The chemical problem at this site was how to cover a hydrophobic patch of leucine, valine and isoleucine while accommodating the loops around it, which carry charged side chains and polar backbone groups. The target was a MoaD/ThiS family protein from a Candidatus Bathyarchaeota archaeon, and the binder was a nanobody.

Target sequence: MVKKLERQSKVTVRVKLTGILKGISKKESVTLNFEKPVALKEVIFRLAEMFSSEFKSALIDSELKSPRPNALILLNGKEVGVLPRRLESEVRDGDEIVIIPVTHGG

Starting nanobody: QVQLVESGGGLVQAGGSLRLSCAASGSSFIFGAMGWYRQAPGKQRDFLAVILINGAPYYADSVKGRFTISRDNAKNTAYLQMNSLKVEDTAVYYCAARTGRGAGRPYWGQGTQVTVSS

A model of the two together, with the target as the first chain:
Amino acid sequence: MVKKLERQSKVTVRVKLTGILKGISKKESVTLNFEKPVALKEVIFRLAEMFSSEFKSALIDSELKSPRPNALILLNGKEVGVLPRRLESEVRDGDEIVIIPVTHGG
Amino acid sequence: QVQLVESGGGLVQAGGSLRLSCAASGSSFIFGAMGWYRQAPGKQRDFLAVILINGAPYYADSVKGRFTISRDNAKNTAYLQMNSLKVEDTAVYYCAARTGRGAGRPYWGQGTQVTVSS
Repeated sequence: MVKKLERQSKVTVRVKLTGILKGISKKESVTLNFEKPVALKEVIFRLAEMFSSEFKSALIDSELKSPRPNALILLNGKEVGVLPRRLESEVRDGDEIVIIPVTHGG
Repeated sequence: QVQLVESGGGLVQAGGSLRLSCAASGSSFIFGAMGWYRQAPGKQRDFLAVILINGAPYYADSVKGRFTISRDNAKNTAYLQMNSLKVEDTAVYYCAARTGRGAGRPYWGQGTQVTVSS
């Protein structure tokens, strides 16, 4: 068997930041790279570690360990709540994620 | 019980306009986010627009420039003004609203039919 380095497929994902997340990070979008397809939740948690603790707290509810209380998340224009696998949805190369922080109602 | 009631749907000719309303009943609290979705026969439910409690909106690219979302917090009501309607906009339109934190799903309305004829 010939031994050689195979070019690993990479997943490149663009994440658009809006509202308070855009303000805290001072970025409108970020690009994330993975060595293989990953769940949407993994992308979000990776993103949560890229900036300040303020960013992480705005994105992730610490008690529930989830972005769902704090943000609407769109994967290629579809909101996570209407996806069959929700946060477990597979993210593929070229996907776009939009994160819209929400405020709590009463 | 909290219920979302959509209204304003109906039959309209292409190029026309409709205004949808989504009113909460059985609730005195203000939703953190209210949004509109639609589902055409045989298709998945698509996101259209969301409006946050502070009035900030976000739109899907497919409707940006033609649709306008707004809300009246005193009435706990969201609106979707739909202009320049196309036959492809024919669908059942659903309102969704999120109250706040938790793993619970958003509240959904039962839908209102919009039919755009040529």

Nobody measured binding here; every structure and outcome came from computational prediction. Numbering is sequential along each chain and follows no antibody scheme. I label target residues as such, and all others belong to the nanobody. Each mutant was compared with the parent, meaning the best design up to that point.

The first mutant combined R101N and G102V in CDR3, where both original residues grazed target Pro69 and Gly102 also brushed target Leu64. The pair was predicted to be harmless, and the parent stayed. Neither new residue held a contact, and framework Trp108 left target Val82. Apparently this part of the loop had little to lose.

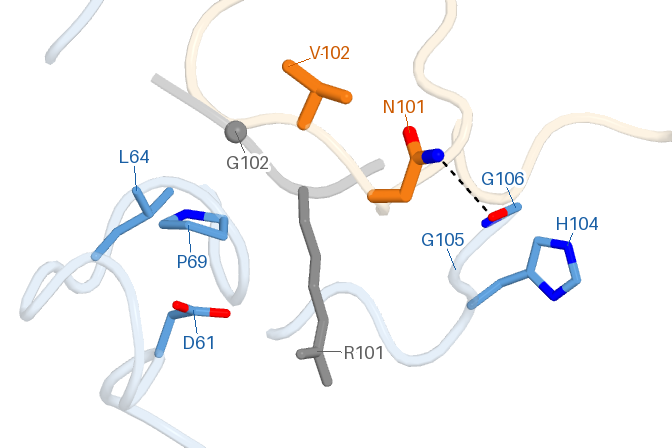
R101N and G102V near target Leu64, Pro69 and His104, with old side chains gray, new ones orange and target residues blue. These views use one predicted model apiece and draw its polar contacts as dashes; only those that persist from model to model count as bonds in the text.

A103V enlarged a CDR3 alanine that only skimmed target Leu64. It was expected to make no real difference and was not kept. Valine skimmed the same leucine, so its extra methyl groups probably found nothing to fill.

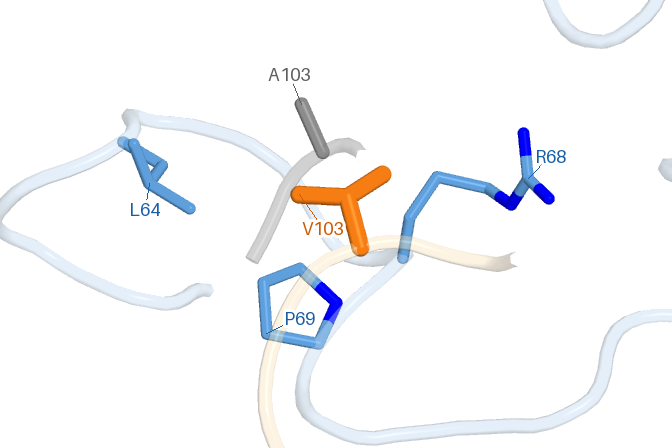
A103V with target Leu64, Arg68 and Pro69.

G32S and R98D came together. Gly32 in CDR1 lightly touched target Thr103 and Gly105. Arg98 in CDR3 lay against target Leu72 and hydrogen-bonded to the backbone of target Arg68, despite their like charges. The mutant was predicted to diminish binding, and it had no reliable bound arrangement. A short, charged aspartate may have been a poor neighbor for the leucine, though the serine could also have contributed.

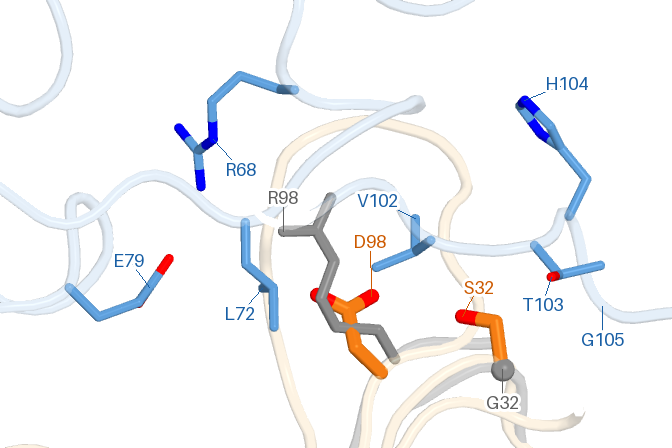
R98D and G32S with target Arg68, Leu72, Glu79 and Thr103.

R98F replaced the same arginine, alongside F29S at a CDR1 position with no lasting target contact. This mutant was level with the parent by the score and was set aside. Ser29 made no stable contact either, while Phe98 covered target Leu72 without the hydrogen bond. That suggested the bond was dispensable.

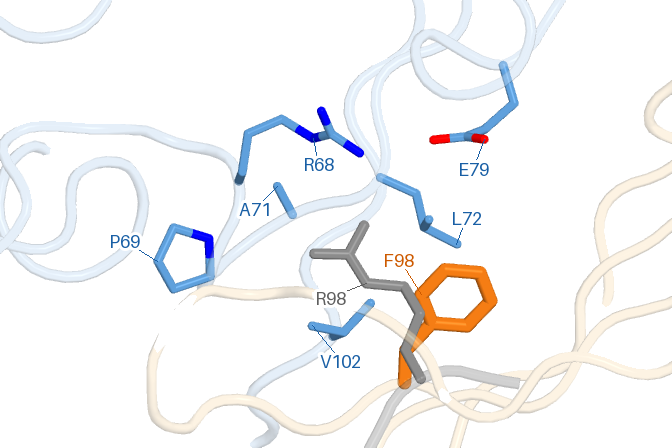
R98F among target Arg68, Leu72 and Val102.

Y58P changed a CDR2 tyrosine that rested on target Val98 and Ile100. It was predicted to be very harmful, and the nanobody could no longer be placed with confidence. Losing the aromatic cover over those hydrophobic side chains was a likely cause, and proline may also have strained the backbone.

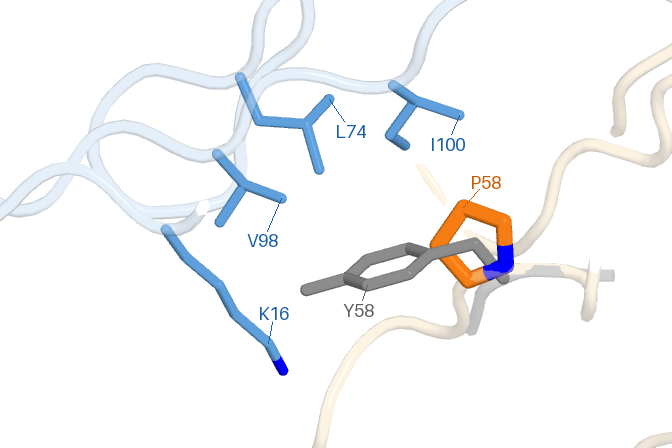
Y58P laid onto the parent's pose, beside target Leu74, Val98 and Ile100.

In CDR2, I53H swapped out an isoleucine that leaned on target Thr103. The predicted effect was neutral, so isoleucine stayed. His53 hydrogen-bonded to that threonine's backbone and met target His104, which also gained a bond from the backbone of nanobody Ile30. These new bonds may only have repaid the cost of displacing water.

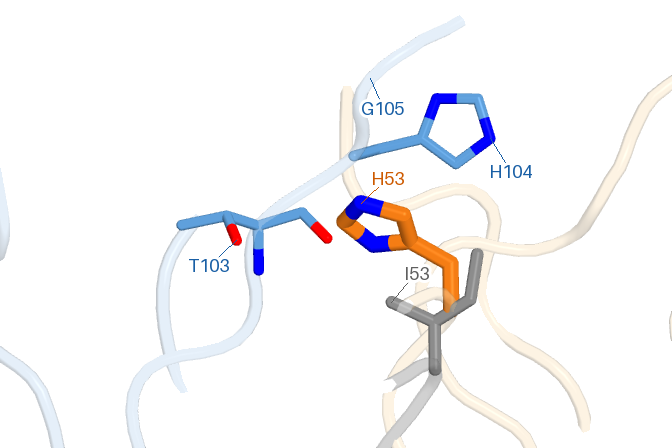
I53H beside target Thr103, His104 and Gly105.

The next mutant paired R98L with T99S in CDR3. Arg98 had contacted target Arg68 and Leu72, whereas Thr99 had no regular partner. The pair was expected to hurt. Leu98 lay against target Leu72 and Val102, Ser99 grazed target Val102 through His104, and Gly32 formed a backbone hydrogen bond with target Thr103. However, Leu52 lost target Val102 and Trp108 lost target Val82. Those losses may have outweighed the gains, but neither edit could be blamed alone.

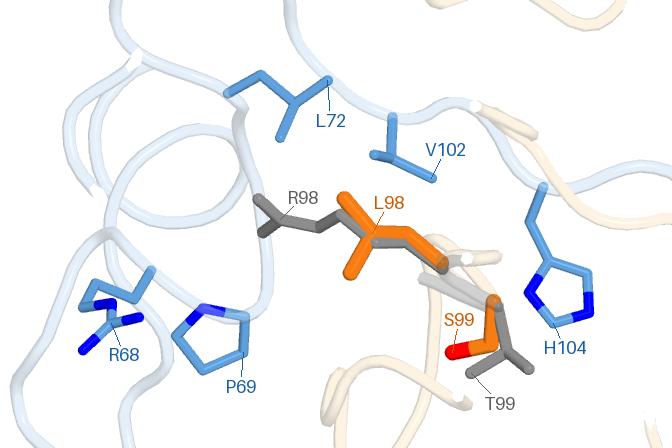
R98L and T99S with target Arg68, Leu72 and Val102, the parent laid onto the new pose.

Y58F removed just the hydroxyl from the tyrosine over target Val98 and Ile100. It was predicted to be harmless but was not adopted. Phe58 contacted target Thr18 and Ile100, which pointed to the ring as the useful part of tyrosine.

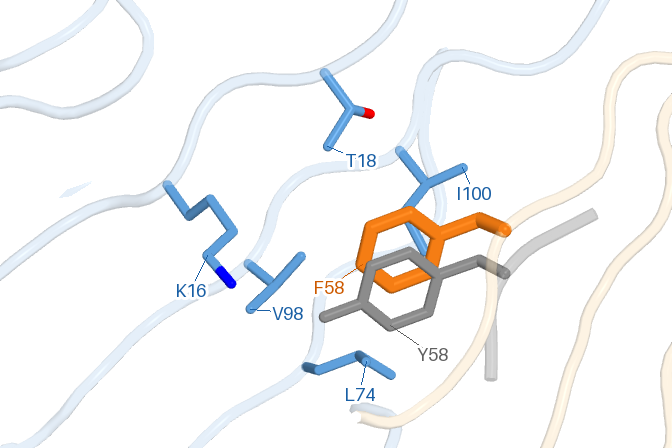
Y58F with target Thr18, Val98 and Ile100.

A56P in CDR2 and G104A in CDR3 changed two residues that had no persistent contact with the target. The combination was predicted to boost binding and became the parent. Pro56 remained uninvolved, while Ala104 settled against target Arg68. Nanobody Arg98 gave up its hydrogen bond to that arginine but also escaped the nearby positive charge. New packing, less repulsion or stiffer loops could each have contributed.

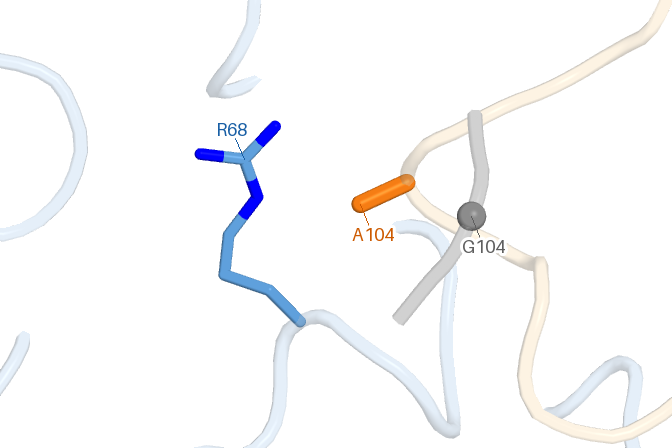
G104A beside target Arg68, with the previous parent laid onto the new pose.

R101I and G102I were then made in this parent, where Arg101 formed a salt bridge with target Asp61 and Gly102 brushed target Pro69. The mutant was far inferior by the score, with no dependable pose. Losing the salt bridge or crowding the loop with two branched side chains might have been responsible.

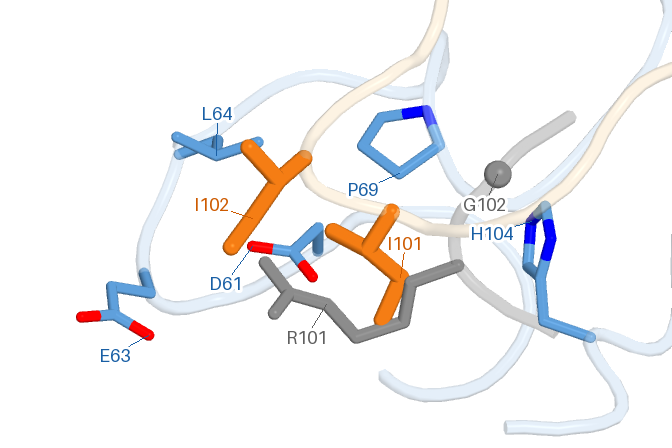
R101I and G102I near target Asp61, Leu64 and Pro69.

Y58G stripped away the whole side chain covering target Val98 and Ile100. It was expected to hurt badly, and the modelled placement became uncertain. Since flexible glycine and rigid proline both fared poorly while phenylalanine was tolerated, the missing ring was the simplest explanation.

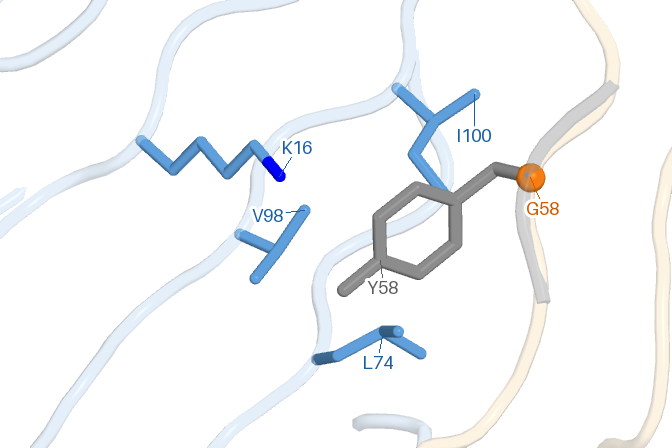
Y58G laid onto the parent's pose, with target Leu74, Val98 and Ile100.

G102D and A103V altered neighbors in CDR3. Gly102 grazed target Pro69, and Ala103 by now lightly touched target Arg68, Pro69, Leu72 and Val102. The pair was predicted to be helpful, and both edits were carried forward. Asp102 still only grazed the proline, but Val103 made a backbone-to-backbone hydrogen bond with it and nestled among target Pro69, Asn70, Ala71, Leu72 and Val102. Arg101 reached target His104, while Leu52 left target Val102.

The contacts favored valine as the explanation, although A103V alone had been neutral earlier. The intervening edits may have moved the loop to where a larger side chain could fit, or Asp102 may have helped shape it.

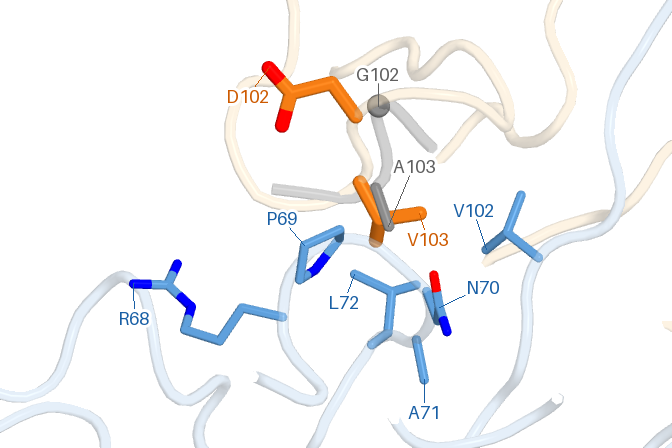
A103V and G102D with target Pro69, Asn70, Ala71, Leu72 and Val102.

A33V enlarged a CDR1 alanine lying on target Val102, and D102N removed the charge beside target Pro69. Predicted binding was essentially unchanged, and the parent stood. Both new residues kept the old partners. Framework Gln44 and Asp46 gained packing with target Lys78, and Phe47 gained a backbone bond to target Gly77, but Tyr58 lost target Leu74 and Val103 lost target Asn70. The charge on Asp102 therefore seemed inessential.

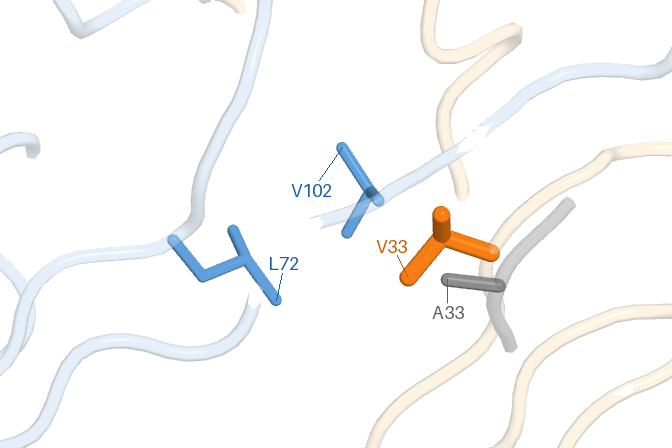
A33V beside target Leu72 and Val102.

L52Y in CDR2 came with R101I, replacing residues that sat against target Ile100 and His104, respectively. The mutant was predicted to diminish binding sharply and gave no trustworthy pose. Tyrosine may have been too bulky there. Isoleucine at 101 had also now appeared in two very poor mutants, though never by itself.

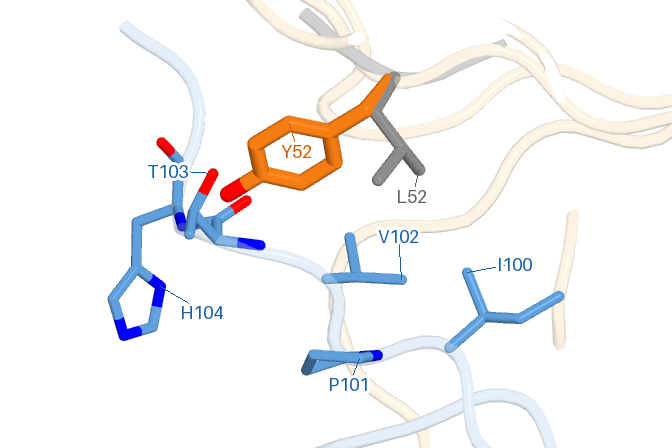
L52Y laid onto the parent's pose, near target Ile100, Pro101 and Val102.

A104G reverted the alanine that lay against target Arg68 and shared a backbone hydrogen bond with it. This single edit was predicted to be very harmful. Gly104 still bonded to that arginine, and Arg98 regained its own bond to it, but the alanine's packing was gone. Val103 lost its bond to target Pro69 and its contact with target Asn70, and framework Tyr37 lost a hydrogen bond to target Glu79. One methyl group apparently both supplied a contact and steadied the neighboring loop.

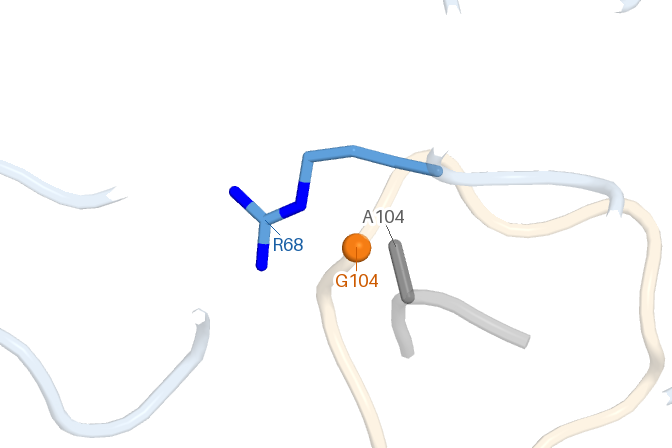
A104G next to target Arg68.

R101Q put a neutral amide in place of the arginine resting on target His104. It was far superior by the score and became the parent. Gln101 kept the histidine contact. Elsewhere, Phe47 took over from Tyr37 in packing against target Glu79, Tyr58 traded target Leu74 for target Thr18, and Asp46 lost its salt bridge to target Lys78.

Those exchanges did not readily explain so large a gain. Glutamine may have preserved useful reach while shedding a charge that no longer had a salt bridge to support it.

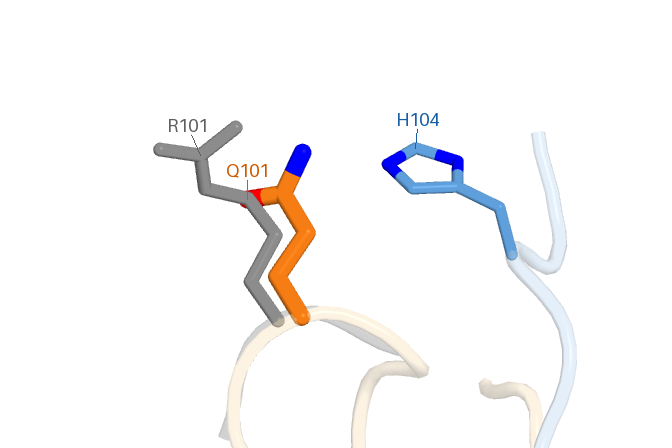
R101Q next to target His104.

D102R and V103A changed the aspartate skimming target Pro69 and the valine seated among target Pro69 through Leu72 and Val102. Together they were expected to hurt severely. The pose shifted, with Arg102 contacting target Leu64 and forming a salt bridge to target Glu63, while Ala103 held no contact. Asp46, Val50 and Trp108 picked up target Lys78, Ile100 and Val82, respectively, as Tyr37, Phe47 and Leu52 lost packing. The new salt bridges probably could not replace the seated valine, and the arginine may itself have drawn the loop away.

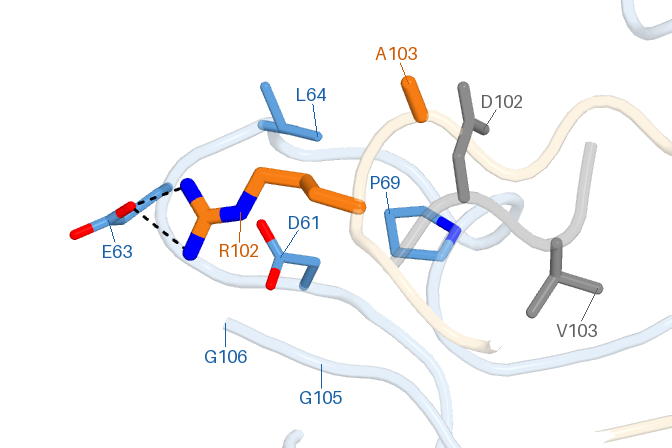
V103A and D102R with target Glu63, Leu64 and Pro69, the parent laid onto the new pose.

G32N added a side chain where glycine had faintly touched target Val102, Thr103 and Gly105. It was predicted to be harmless and was not retained. Asn32 met target Val102 and hydrogen-bonded to the backbone of target Thr103, and Asp46 recovered its salt bridge with target Lys78. As with His53, the cost of shedding water may have cancelled the polar gains.

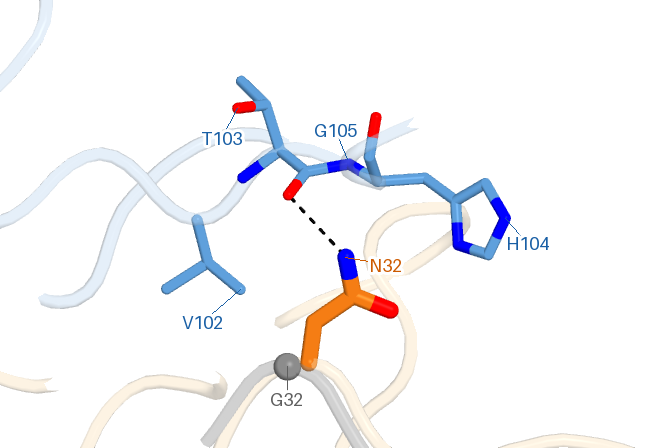
G32N with target Val102, Thr103 and Gly105.

G100F introduced a ring at a CDR3 glycine in glancing contact with target Pro69, Val102, Thr103 and His104. It was expected neither to help nor to hurt, so the parent remained. Phe100 lay across target Val102 through His104 and Gln44 reached target Pro84, while Ile53 lost target Gly105. There seemed to be room for bulk here but little reward for it.

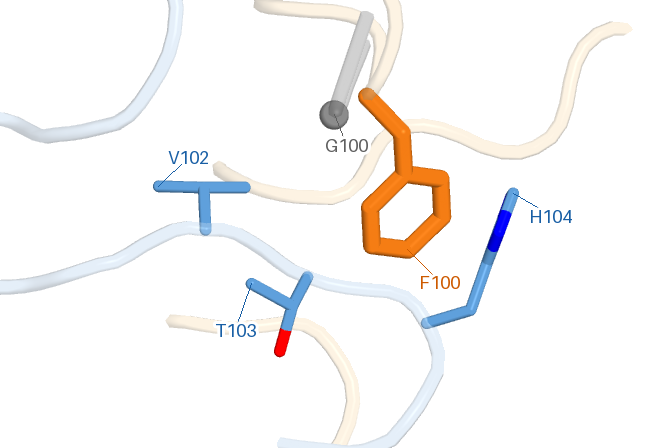
G100F beside target Val102, Thr103 and His104.

The best design overall was the R101Q mutant, which also carried A56P, G102D, A103V and G104A. It was far superior to the start by the score, and its interface was predicted with confidence.

Final nanobody: QVQLVESGGGLVQAGGSLRLSCAASGSSFIFGAMGWYRQAPGKQRDFLAVILINGPPYYADSVKGRFTISRDNAKNTAYLQMNSLKVEDTAVYYCAARTGQDVARPYWGQGTQVTVSS

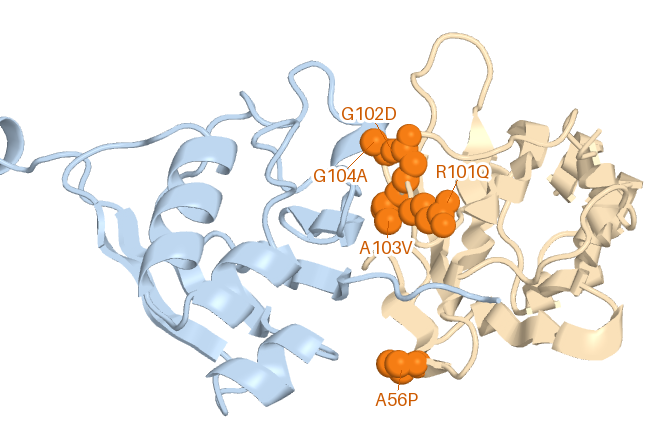
The whole final complex, with the target pale blue, the nanobody pale orange and side chains that differ from the start as orange spheres.

For this target, the predictions favored an aromatic ring at nanobody position 58, either tyrosine or phenylalanine, over the patch around target Ile100. In CDR3 they favored glutamine at 101 against target His104, valine at 103 between target Pro69, Leu72 and Val102, and alanine at 104 against target Arg68. The latter two also hydrogen-bonded backbone to backbone with the target loop. Single edits supported Gln101 and Ala104, whereas the case for Val103 rested on paired edits, and the contributions of Pro56 and Asp102 were never isolated.

Around that core, Ala33, Phe47, Val50 and Leu52 covered target Val102, Leu74, Leu72 and Ile100, respectively. Target Glu79 took a hydrogen bond from Tyr37 and a salt bridge from Arg98.

The predictions argued most clearly against removing the ring at 58 or returning 104 to glycine. With the caution due to paired edits, they also disfavored aspartate or leucine at 98, isoleucine at 101 combined with Ile102 or Tyr52, and Arg102 combined with Ala103. Extra contacts with the target's C-terminal tail from positions 32, 53 or 100 were tolerated but brought no predicted gain in binding.